The target is a tyrosine-type recombinase/integrase from Clostridium, possibly just one domain of it.

Target sequence: MKTRVINIEEYKAILTTIGSGFTFKVNGADRKFRPNQRVKLALMLEGNLGVRIGDTLNLTLNSFRNNGTNIVLDIVEEKTGKNRTFTAPKELYLVVKEYALDNKLSTDDKLFPITERAVQKQLKIVCNYLGLENISTHSFRKFYANEIFNNNGQNIELVRALLQHSTIAITQKYLGVSSKEIESAISNHVHIV

Starting binder sequence: DVDEEIASMSADELWDSIIAVVMILVFFRQNGVGSPEQKRALLELLEKLNEAYDEKMEEEDAQ

Structure prediction before any mutation:
Amino acid sequence: MKTRVINIEEYKAILTTIGSGFTFKVNGADRKFRPNQRVKLALMLEGNLGVRIGDTLNLTLNSFRNNGTNIVLDIVEEKTGKNRTFTAPKELYLVVKEYALDNKLSTDDKLFPITERAVQKQLKIVCNYLGLENISTHSFRKFYANEIFNNNGQNIELVRALLQHSTIAITQKYLGVSSKEIESAISNHVHIV
Amino acid sequence: DVDEEIASMSADELWDSIIAVVMILVFFRQNGVGSPEQKRALLELLEKLNEAYDEKMEEEDAQ
């Protein structure tokens, strides 16, 4: 099945429906999808942070650090062993803290003790109910990428970090330009005092 | 050969490349840089990376 990106309206509809619950029919019999704040929040984090669903499901409260100014999220990617650090929005962190309090989780407890397969299964039920096709957990990660693309804000530091990332090589080969040429274009817009 | 390199990349490498290309495109748009040819080439690369990523993720999900 070919996974597609979801737009902001679909993102909101899916998460609201997961959080509210609903009744649906299986072979003519009524079944209940109970309100599921766990799956709702896991998919919300994936769509806002762009990490693999498997790494999202491994998050704990200790994954988040307050460094005095910002909330920092530290992840060790399960499949690569890479360390990744993000600035997490304070509002998102507060939602996570409230969820953890509501579920009586300690700081070392997994926020989402559920399998990736189970998340995908529940997402399928919700999408069938909403009449949405070709959506999986990967659609939420793609939502993250799409929201970056639609961002009108300037983010020179992210581009500078990308030039140090191992994947810039494929971009250089495809364009026929060196990293120095890209770096020079970026440097013309940065003033160091 | 770009197509051959993409075929050999892991899902994680493909994802990182997708984000890199997206961020470069955003930088080009926001700062008024990059030729139309460069922007078109990046969009074509992004399409290839997304297709390869989708294939790798479908394979992972089937396992």
């Amino acid at each position: 099945m070919k996974t597609r990106v979801i737009n902001i309206e679909e993102y909101k509809a899916i998460l609201t429906t997961i959080g509210s619950g609903f009744t649906f029919k299986v072979n003519g019999a009524d079944r209940k999808f109970r309100p599921n704040q766990r799956v709702k929040l896991a998919l919300m984090l994936e769509g806002n942070l762009g990490v693999r669903i498997g790494d999202t499901l491994n998050l704990t409260l200790n994954s988040f650090r307050n460094n005095g100014t910002n909330i920092v999220l530290d992840i060790v990617e399960e499949k690569t062993g890479k360390n990744r650090t993000f600035t997490a929005p304070k509002e998102l962190y507060l939602v996570v803290k409230e969820y953890a309090l509501d579920n009586k989780l300690s700081t070392d407890d997994k926020l989402f003790p559920i399998t990736e397969r189970a998340v995908q299964k529940q997402l399928k039920i919700v999408c069938n109910y909403l009449g949405l096709e070709n959506i999986s957990t990967h659609s939420f990660r793609k939502f993250y990428a799409n929201e970056i693309f639609n961002n009108n804000g300037q983010n020179i530091e992210l581009v500078r970090a990308l030039l140090q990332h191992s994947t810039i090589a494929i971009t250089q080969k495809y364009l026929g330009v060196s990293s120095k040429e890209i770096e020079s274009a970026i440097s013309n817009h940065v003033h160091i005092v | 050969d770009v197509d051959e390199e993409i075929a050999s990349m892991s899902a994680d490498e493909l994802w990182d490349s997708i984000i890199a290309v997206v961020m470069i495109l955003v930088f080009f748009r926001q700062n008024g840089v990059g030729s139309p040819e460069q922007k078109r080439a990046l969009l074509e690369l992004l399409e290839k990376l997304n297709e390869a990523y989708d294939e790798k993720m479908e394979e992972e999900d089937a396992q």

All structures and effects described here come from a computer model and are predictions that no experiment has checked.

## Trial 1: position 13

The edit is E to N at position 13, in the binder's second helix, where the glutamate only grazes target T167. It is predicted to be tolerated, and the starting design remains the template, the best design so far and the base for the next edit. N13 rests against T167, and binder S17 gains a hydrogen bond to that residue's backbone, without a clear benefit.

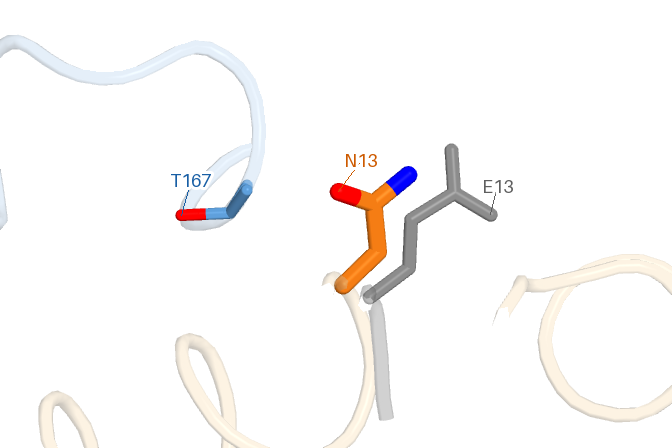
E to N at position 13 beside target T167, with the old side chain gray, the new one orange and target residues blue. These views use one predicted model apiece and draw its polar contacts as dashes; a bond that most other predictions lack is treated as absent in the text.

## Trial 2: position 19

Also in helix 2, I to L at position 19 replaces a side chain lying against target Y144 and A145. Predicted binding is about the same, so the template stands. Leucine keeps Y144 but loses A145. The two isomers are similarly hydrophobic, which probably makes them interchangeable here.

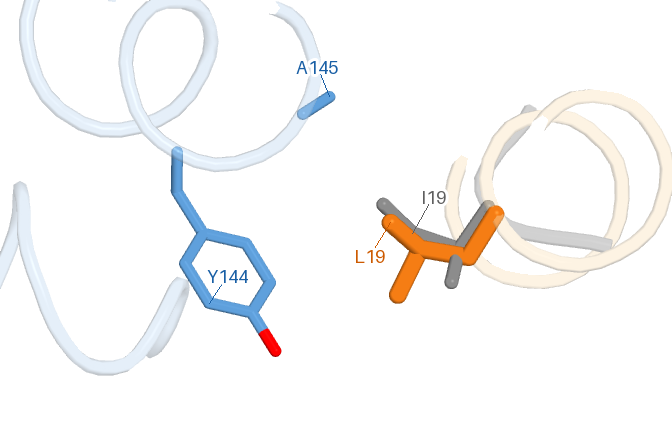
I to L at position 19, with target Y144 and A145.

## Trial 3: positions 20 and 63

This trial combines A to K at position 20 with Q to W at position 63. A20, in helix 2, brushes target L162 and T167, while Q63, at the binder's tail, has no lasting contact. The pair is predicted to weaken binding and is dropped. K20 reaches target S166 and I168 and hydrogen-bonds to the T167 backbone, while W63 finds no steady partner. Binder M23 loses target L158, so the lysine may disturb nearby packing, but neither edit can be blamed separately.

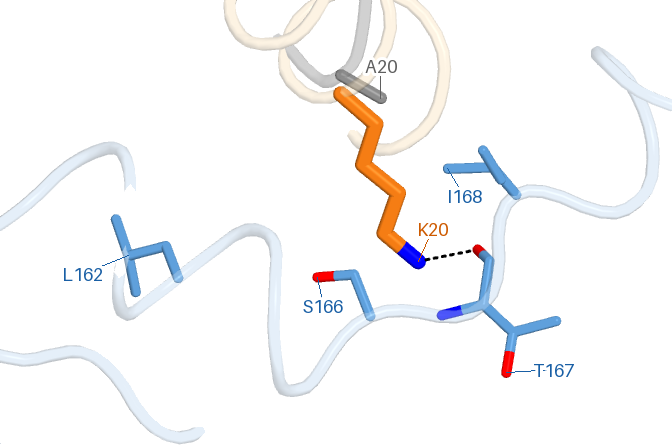
A to K at position 20, with target L162, S166, T167 and I168.

## Trial 4: position 61

Near the end of helix 3, D61 touches and hydrogen-bonds to target H138. With D to H at position 61, the design is predicted to bind more weakly, and aspartate stays. The model cannot place this variant reliably, so its contacts are unknown. A small, negative hydrogen-bond acceptor may suit H138 better than another histidine ring.

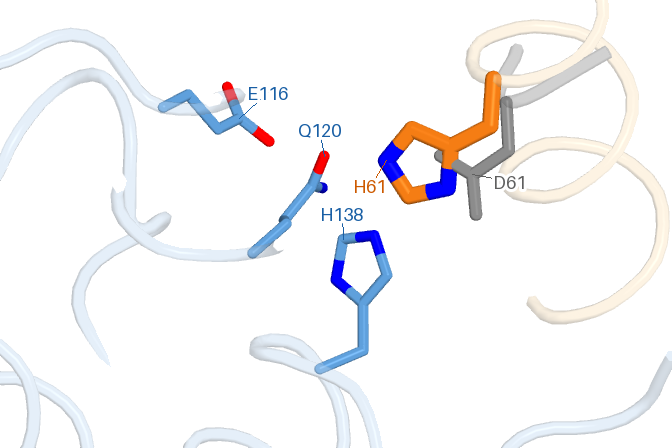
D to H at position 61, with target E116, Q120 and H138.

## Trial 5: positions 30 and 57

The edits are Q to E at position 30 and M to I at position 57. Q30, in helix 2, contacts target N152 and Q154 and hydrogen-bonds to the N152 backbone. M57, in helix 3, leans on target H138. Together the edits are predicted to be tolerated, and neither is adopted. I57 keeps H138, while E30 loses the hydrogen bond and only skims Q154, suggesting that this bond is dispensable.

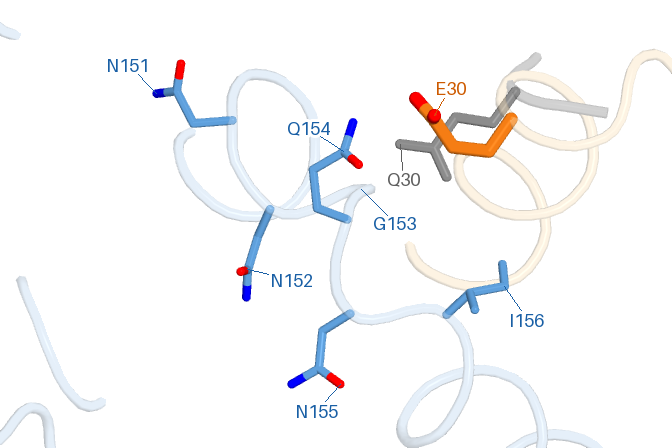
Q to E at position 30, with target N152, Q154 and their neighbors.

## Trial 6: position 15

W to Q at position 15 replaces a helix 2 tryptophan that lies against target R141. The edit is predicted to be severely damaging and is discarded. No dependable bound structure emerges. Tryptophan's broad aromatic face is generally a good partner for arginine, and glutamine probably cannot replace that surface.

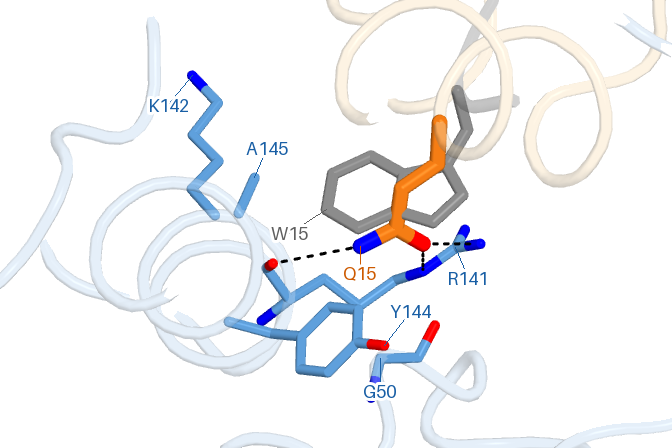
W to Q at position 15, with target R141, K142, Y144 and A145.

## Trial 7: position 27

F to L at position 27 alters a helix 2 residue touching target I156 and I186. The design is predicted to bind more tightly and becomes the template. L27 keeps I186 and meets V159, while binder I24 and V26 pick up target I182 and I148, respectively. A smaller, more flexible hydrophobic side chain may let the helix settle better against this aliphatic patch.

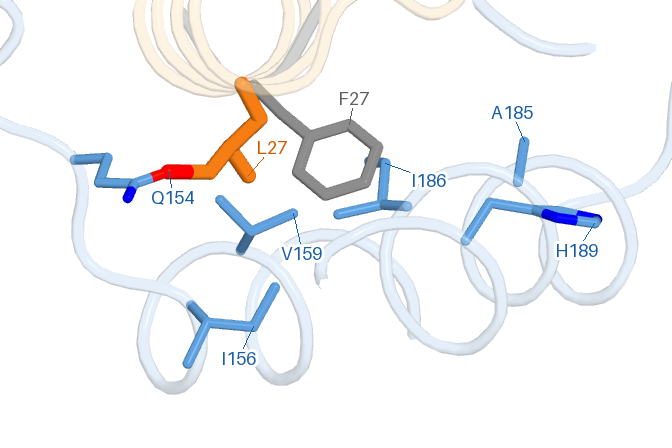
F to L at position 27, with target I156, V159, I186 and H189.

## Trial 8: position 44

In helix 3, E44 contacts and hydrogen-bonds to target Y174. The edit, E to A at position 44, is predicted to leave binding essentially unchanged, so glutamate stays. Alanine makes no persistent contact. An exposed hydrogen bond competes with water, which may explain why losing it costs so little.

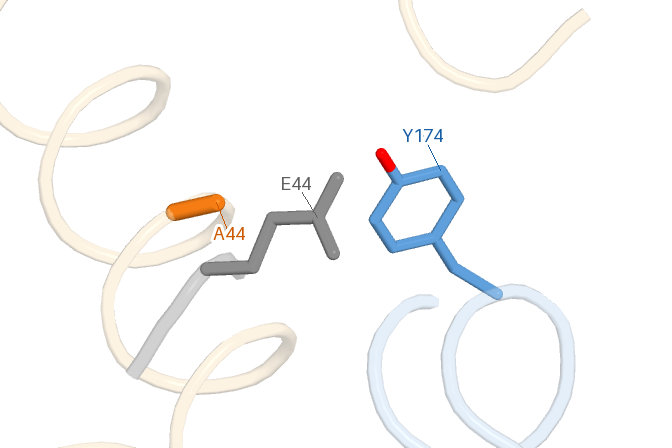
E to A at position 44, with target Y174.

## Trial 9: positions 22 and 27

Here V to D at position 22 accompanies L to I at position 27, both in helix 2. V22 touches target I148 and F149, and L27 touches target V159 and I186. The combination is predicted to weaken binding sharply and is set aside. I27 keeps both partners, whereas D22 hardly reaches target A145, I148 and F149. Placing a charge against a hydrophobic patch is the likelier cause, although the trial does not separate the edits.

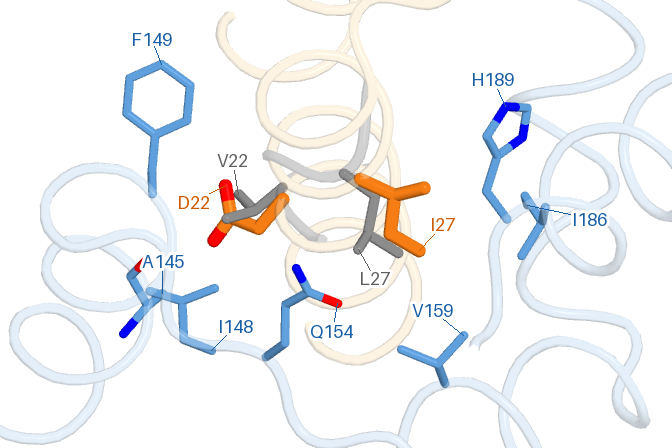
V to D at position 22 and L to I at position 27, with target A145, I148, F149, V159 and I186.

## Trial 10: position 22

V to I at position 22 adds one carbon to the side chain facing target I148 and F149. This is predicted to be advantageous, and the template takes it on. I22 holds both contacts and extends to target A145. Although binder M23 and V26 lose I148, the extra carbon probably fills this hydrophobic space more completely.

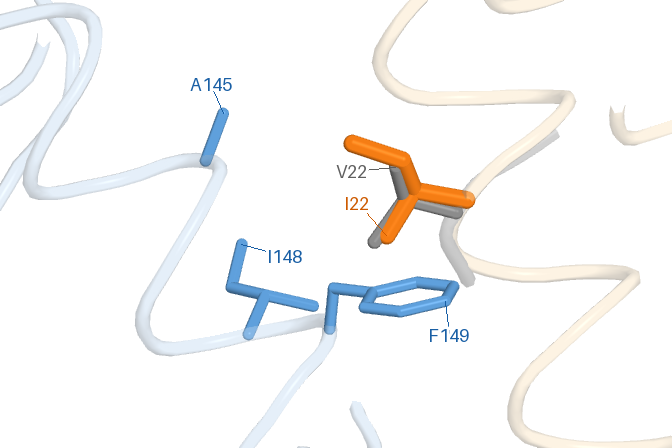
V to I at position 22, with target A145, I148 and F149.

## Trial 11: position 19

The edit is I to R at position 19, where isoleucine still sits against target Y144 and A145. The design is predicted to bind far more weakly, and the template is unchanged. Its placement is too uncertain to read contacts from. Arginine's bulky, charged tip would probably have to shed its water in a largely nonpolar site.

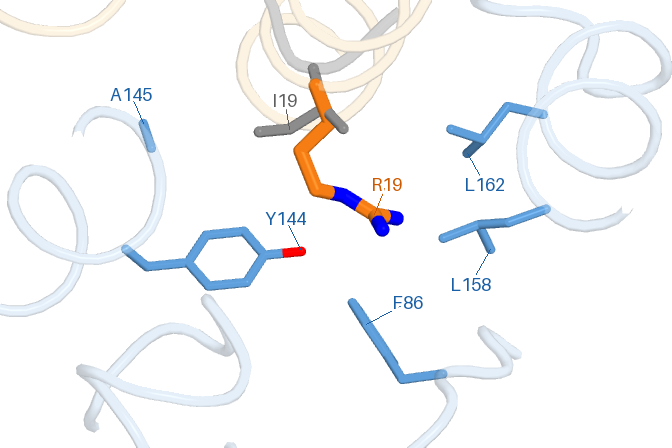
I to R at position 19, with target F86, Y144, A145, L158 and L162.

## Trial 12: position 19

I to M at position 19 puts an unbranched side chain in place of the isoleucine touching target Y144 and A145. It is predicted to strengthen binding and is carried forward. M19 retains both partners and adds target I148, while binder M23 and I24 gain target L163. With leucine neutral and arginine damaging in the predictions, the site seems to reward length and flexibility provided the side chain stays hydrophobic.

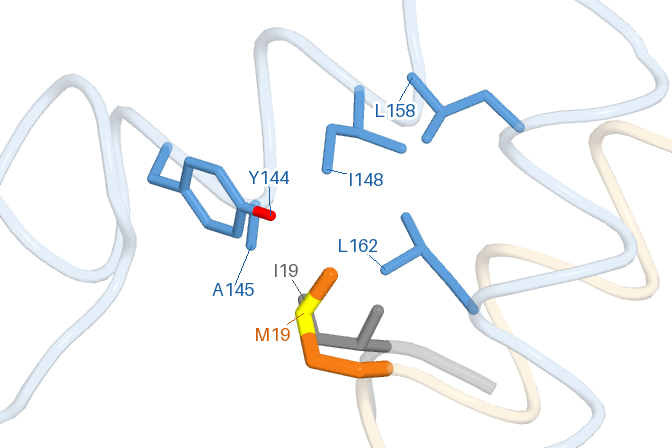
I to M at position 19, with target Y144, A145, I148, L158 and L162.

## Trial 13: positions 17 and 23

Helix 2 receives S to E at position 17 and M to A at position 23. S17 makes only glancing contact with target I170, while M23 lies against target V159, L162 and L163. The design is predicted to bind more tightly, and both edits enter the template. E17 hydrogen-bonds to target S166 and T171. A23 keeps methionine's partners despite its size, and binder M19 gains L162. The new hydrogen bonds, a closer fit around alanine, or both could be responsible.

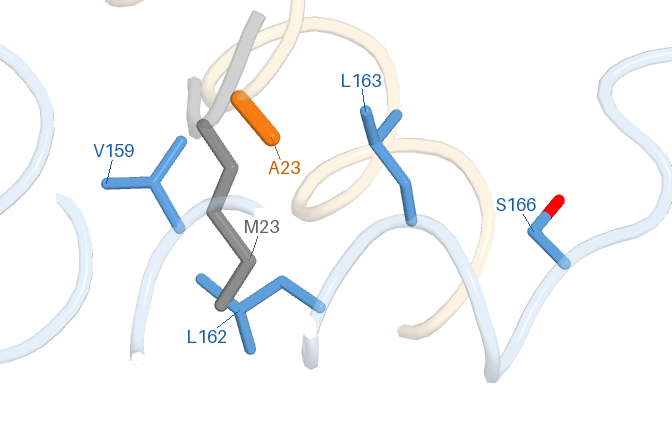
M to A at position 23, with target V159, L162, L163 and S166.

## Trial 14: position 15

W to H at position 15 offers a smaller ring in place of the tryptophan against target R141. This is predicted to be highly damaging, so tryptophan is retained. H15 still touches R141, and binder D12 even gains a salt bridge to it, so the contacts alone do not explain the loss. Taken with glutamine, the result suggests a need for tryptophan's large nonpolar surface.

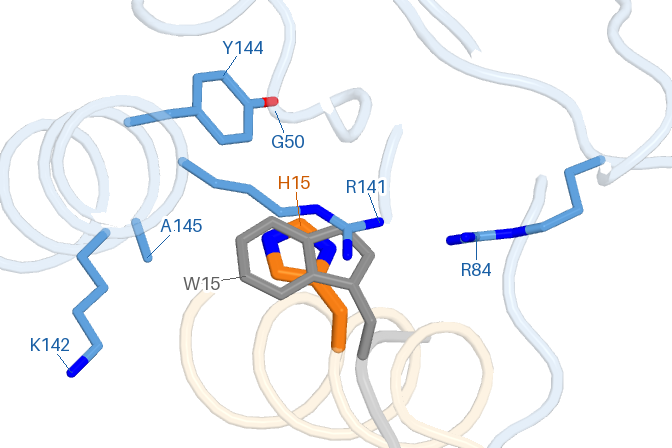
W to H at position 15, with target R84, R141, K142, Y144 and A145.

## Trial 15: positions 11 and 41

The edits are A to D at position 11, in helix 2, and A to Y at position 41, in helix 3. A11 lightly touches target R52, and A41 rests on target L175. Together they are predicted to weaken binding, and both alanines stay. D11 forms a salt bridge with target K79, while Y41 trades L175 for Y174. Tyrosine may be too large for its spot, but either edit could be at fault.

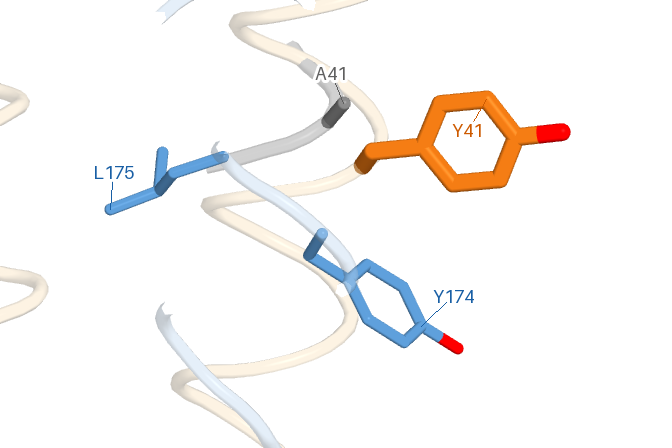
A to Y at position 41, with target Y174 and L175.

## Trial 16: position 31

N to E at position 31 changes a residue at the end of helix 2 that only brushes target A185 and H189. The edit is predicted to be tolerated but is not kept. E31 makes fuller contact with H189, which apparently counts for little at this edge of the interface.

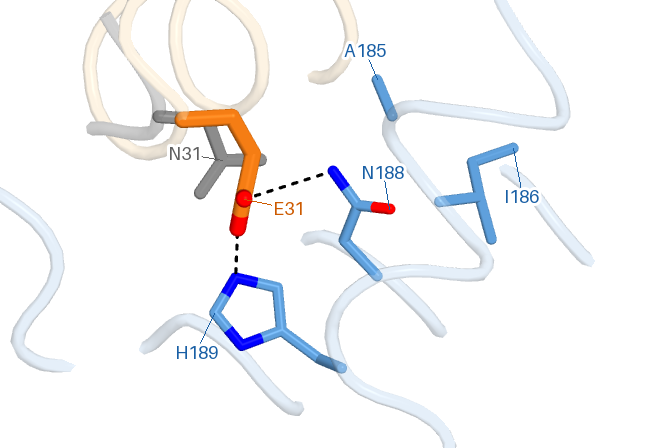
N to E at position 31, with target A185, I186, N188 and H189.

## Trial 17: position 60

In helix 3, E60 forms salt bridges with target R52 and K79. With E to D at position 60, the design is predicted to bind more weakly, and the edit is dropped. D60 keeps K79 but loses R52. The charge is the same, so the shorter side chain probably cannot reach both.

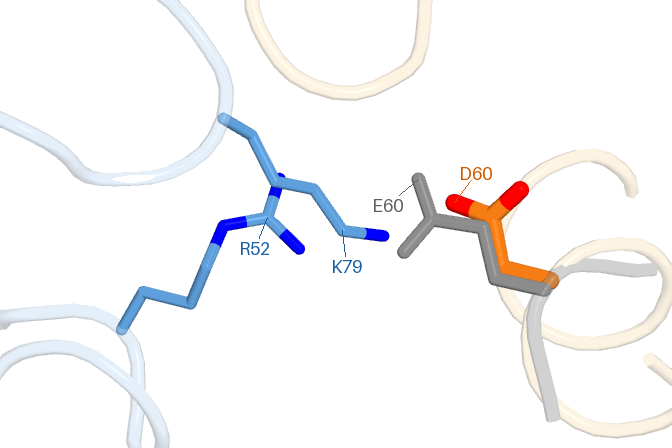
E to D at position 60, with target R52 and K79.

## What the predictions favor

The best design is the template from trial 13, which is predicted to bind much more tightly than the start. It carries S to E at position 17, I to M at position 19, V to I at position 22, M to A at position 23 and F to L at position 27.

Final binder sequence: DVDEEIASMSADELWDEIMAVIAILVLFRQNGVGSPEQKRALLELLEKLNEAYDEKMEEEDAQ

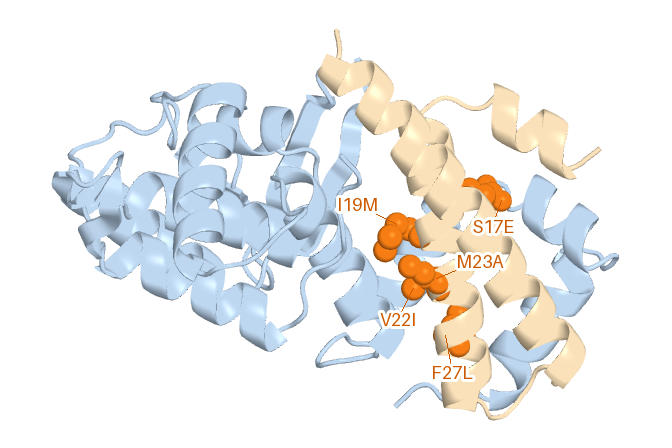
The whole final complex, with the target pale blue, the binder pale orange and side chains that differ from the start as orange spheres.

Binder helix 2 carries the heart of the modelled interface. The predictions favor tryptophan at position 15 against target R141, followed by well-fitted hydrophobic residues: flexible methionine at 19 against target Y144, A145 and L162, isoleucine at 22 against target A145, I148 and F149, and leucine at 27 against target I156, V159 and I186. Alanine at 23 and a hydrogen-bonding glutamate at 17 are favored as a pair.

Around this core, the predictions favor acidic binder residues facing the target's basic groups. Position 60 prefers glutamate's reach to target R52 and K79, and position 61 prefers aspartate to histidine beside target H138. Binder D12, D16 and D54 also form salt bridges, though their value is untested. Positions 13, 30, 31, 44 and 57 appear more forgiving.

The predictions argue against smaller polar replacements at binder position 15, arginine at 19 and a shorter acid at 60. Less certainly, because these edits came in pairs, they also discourage a charge at 22 and bulky side chains at 20 and 41.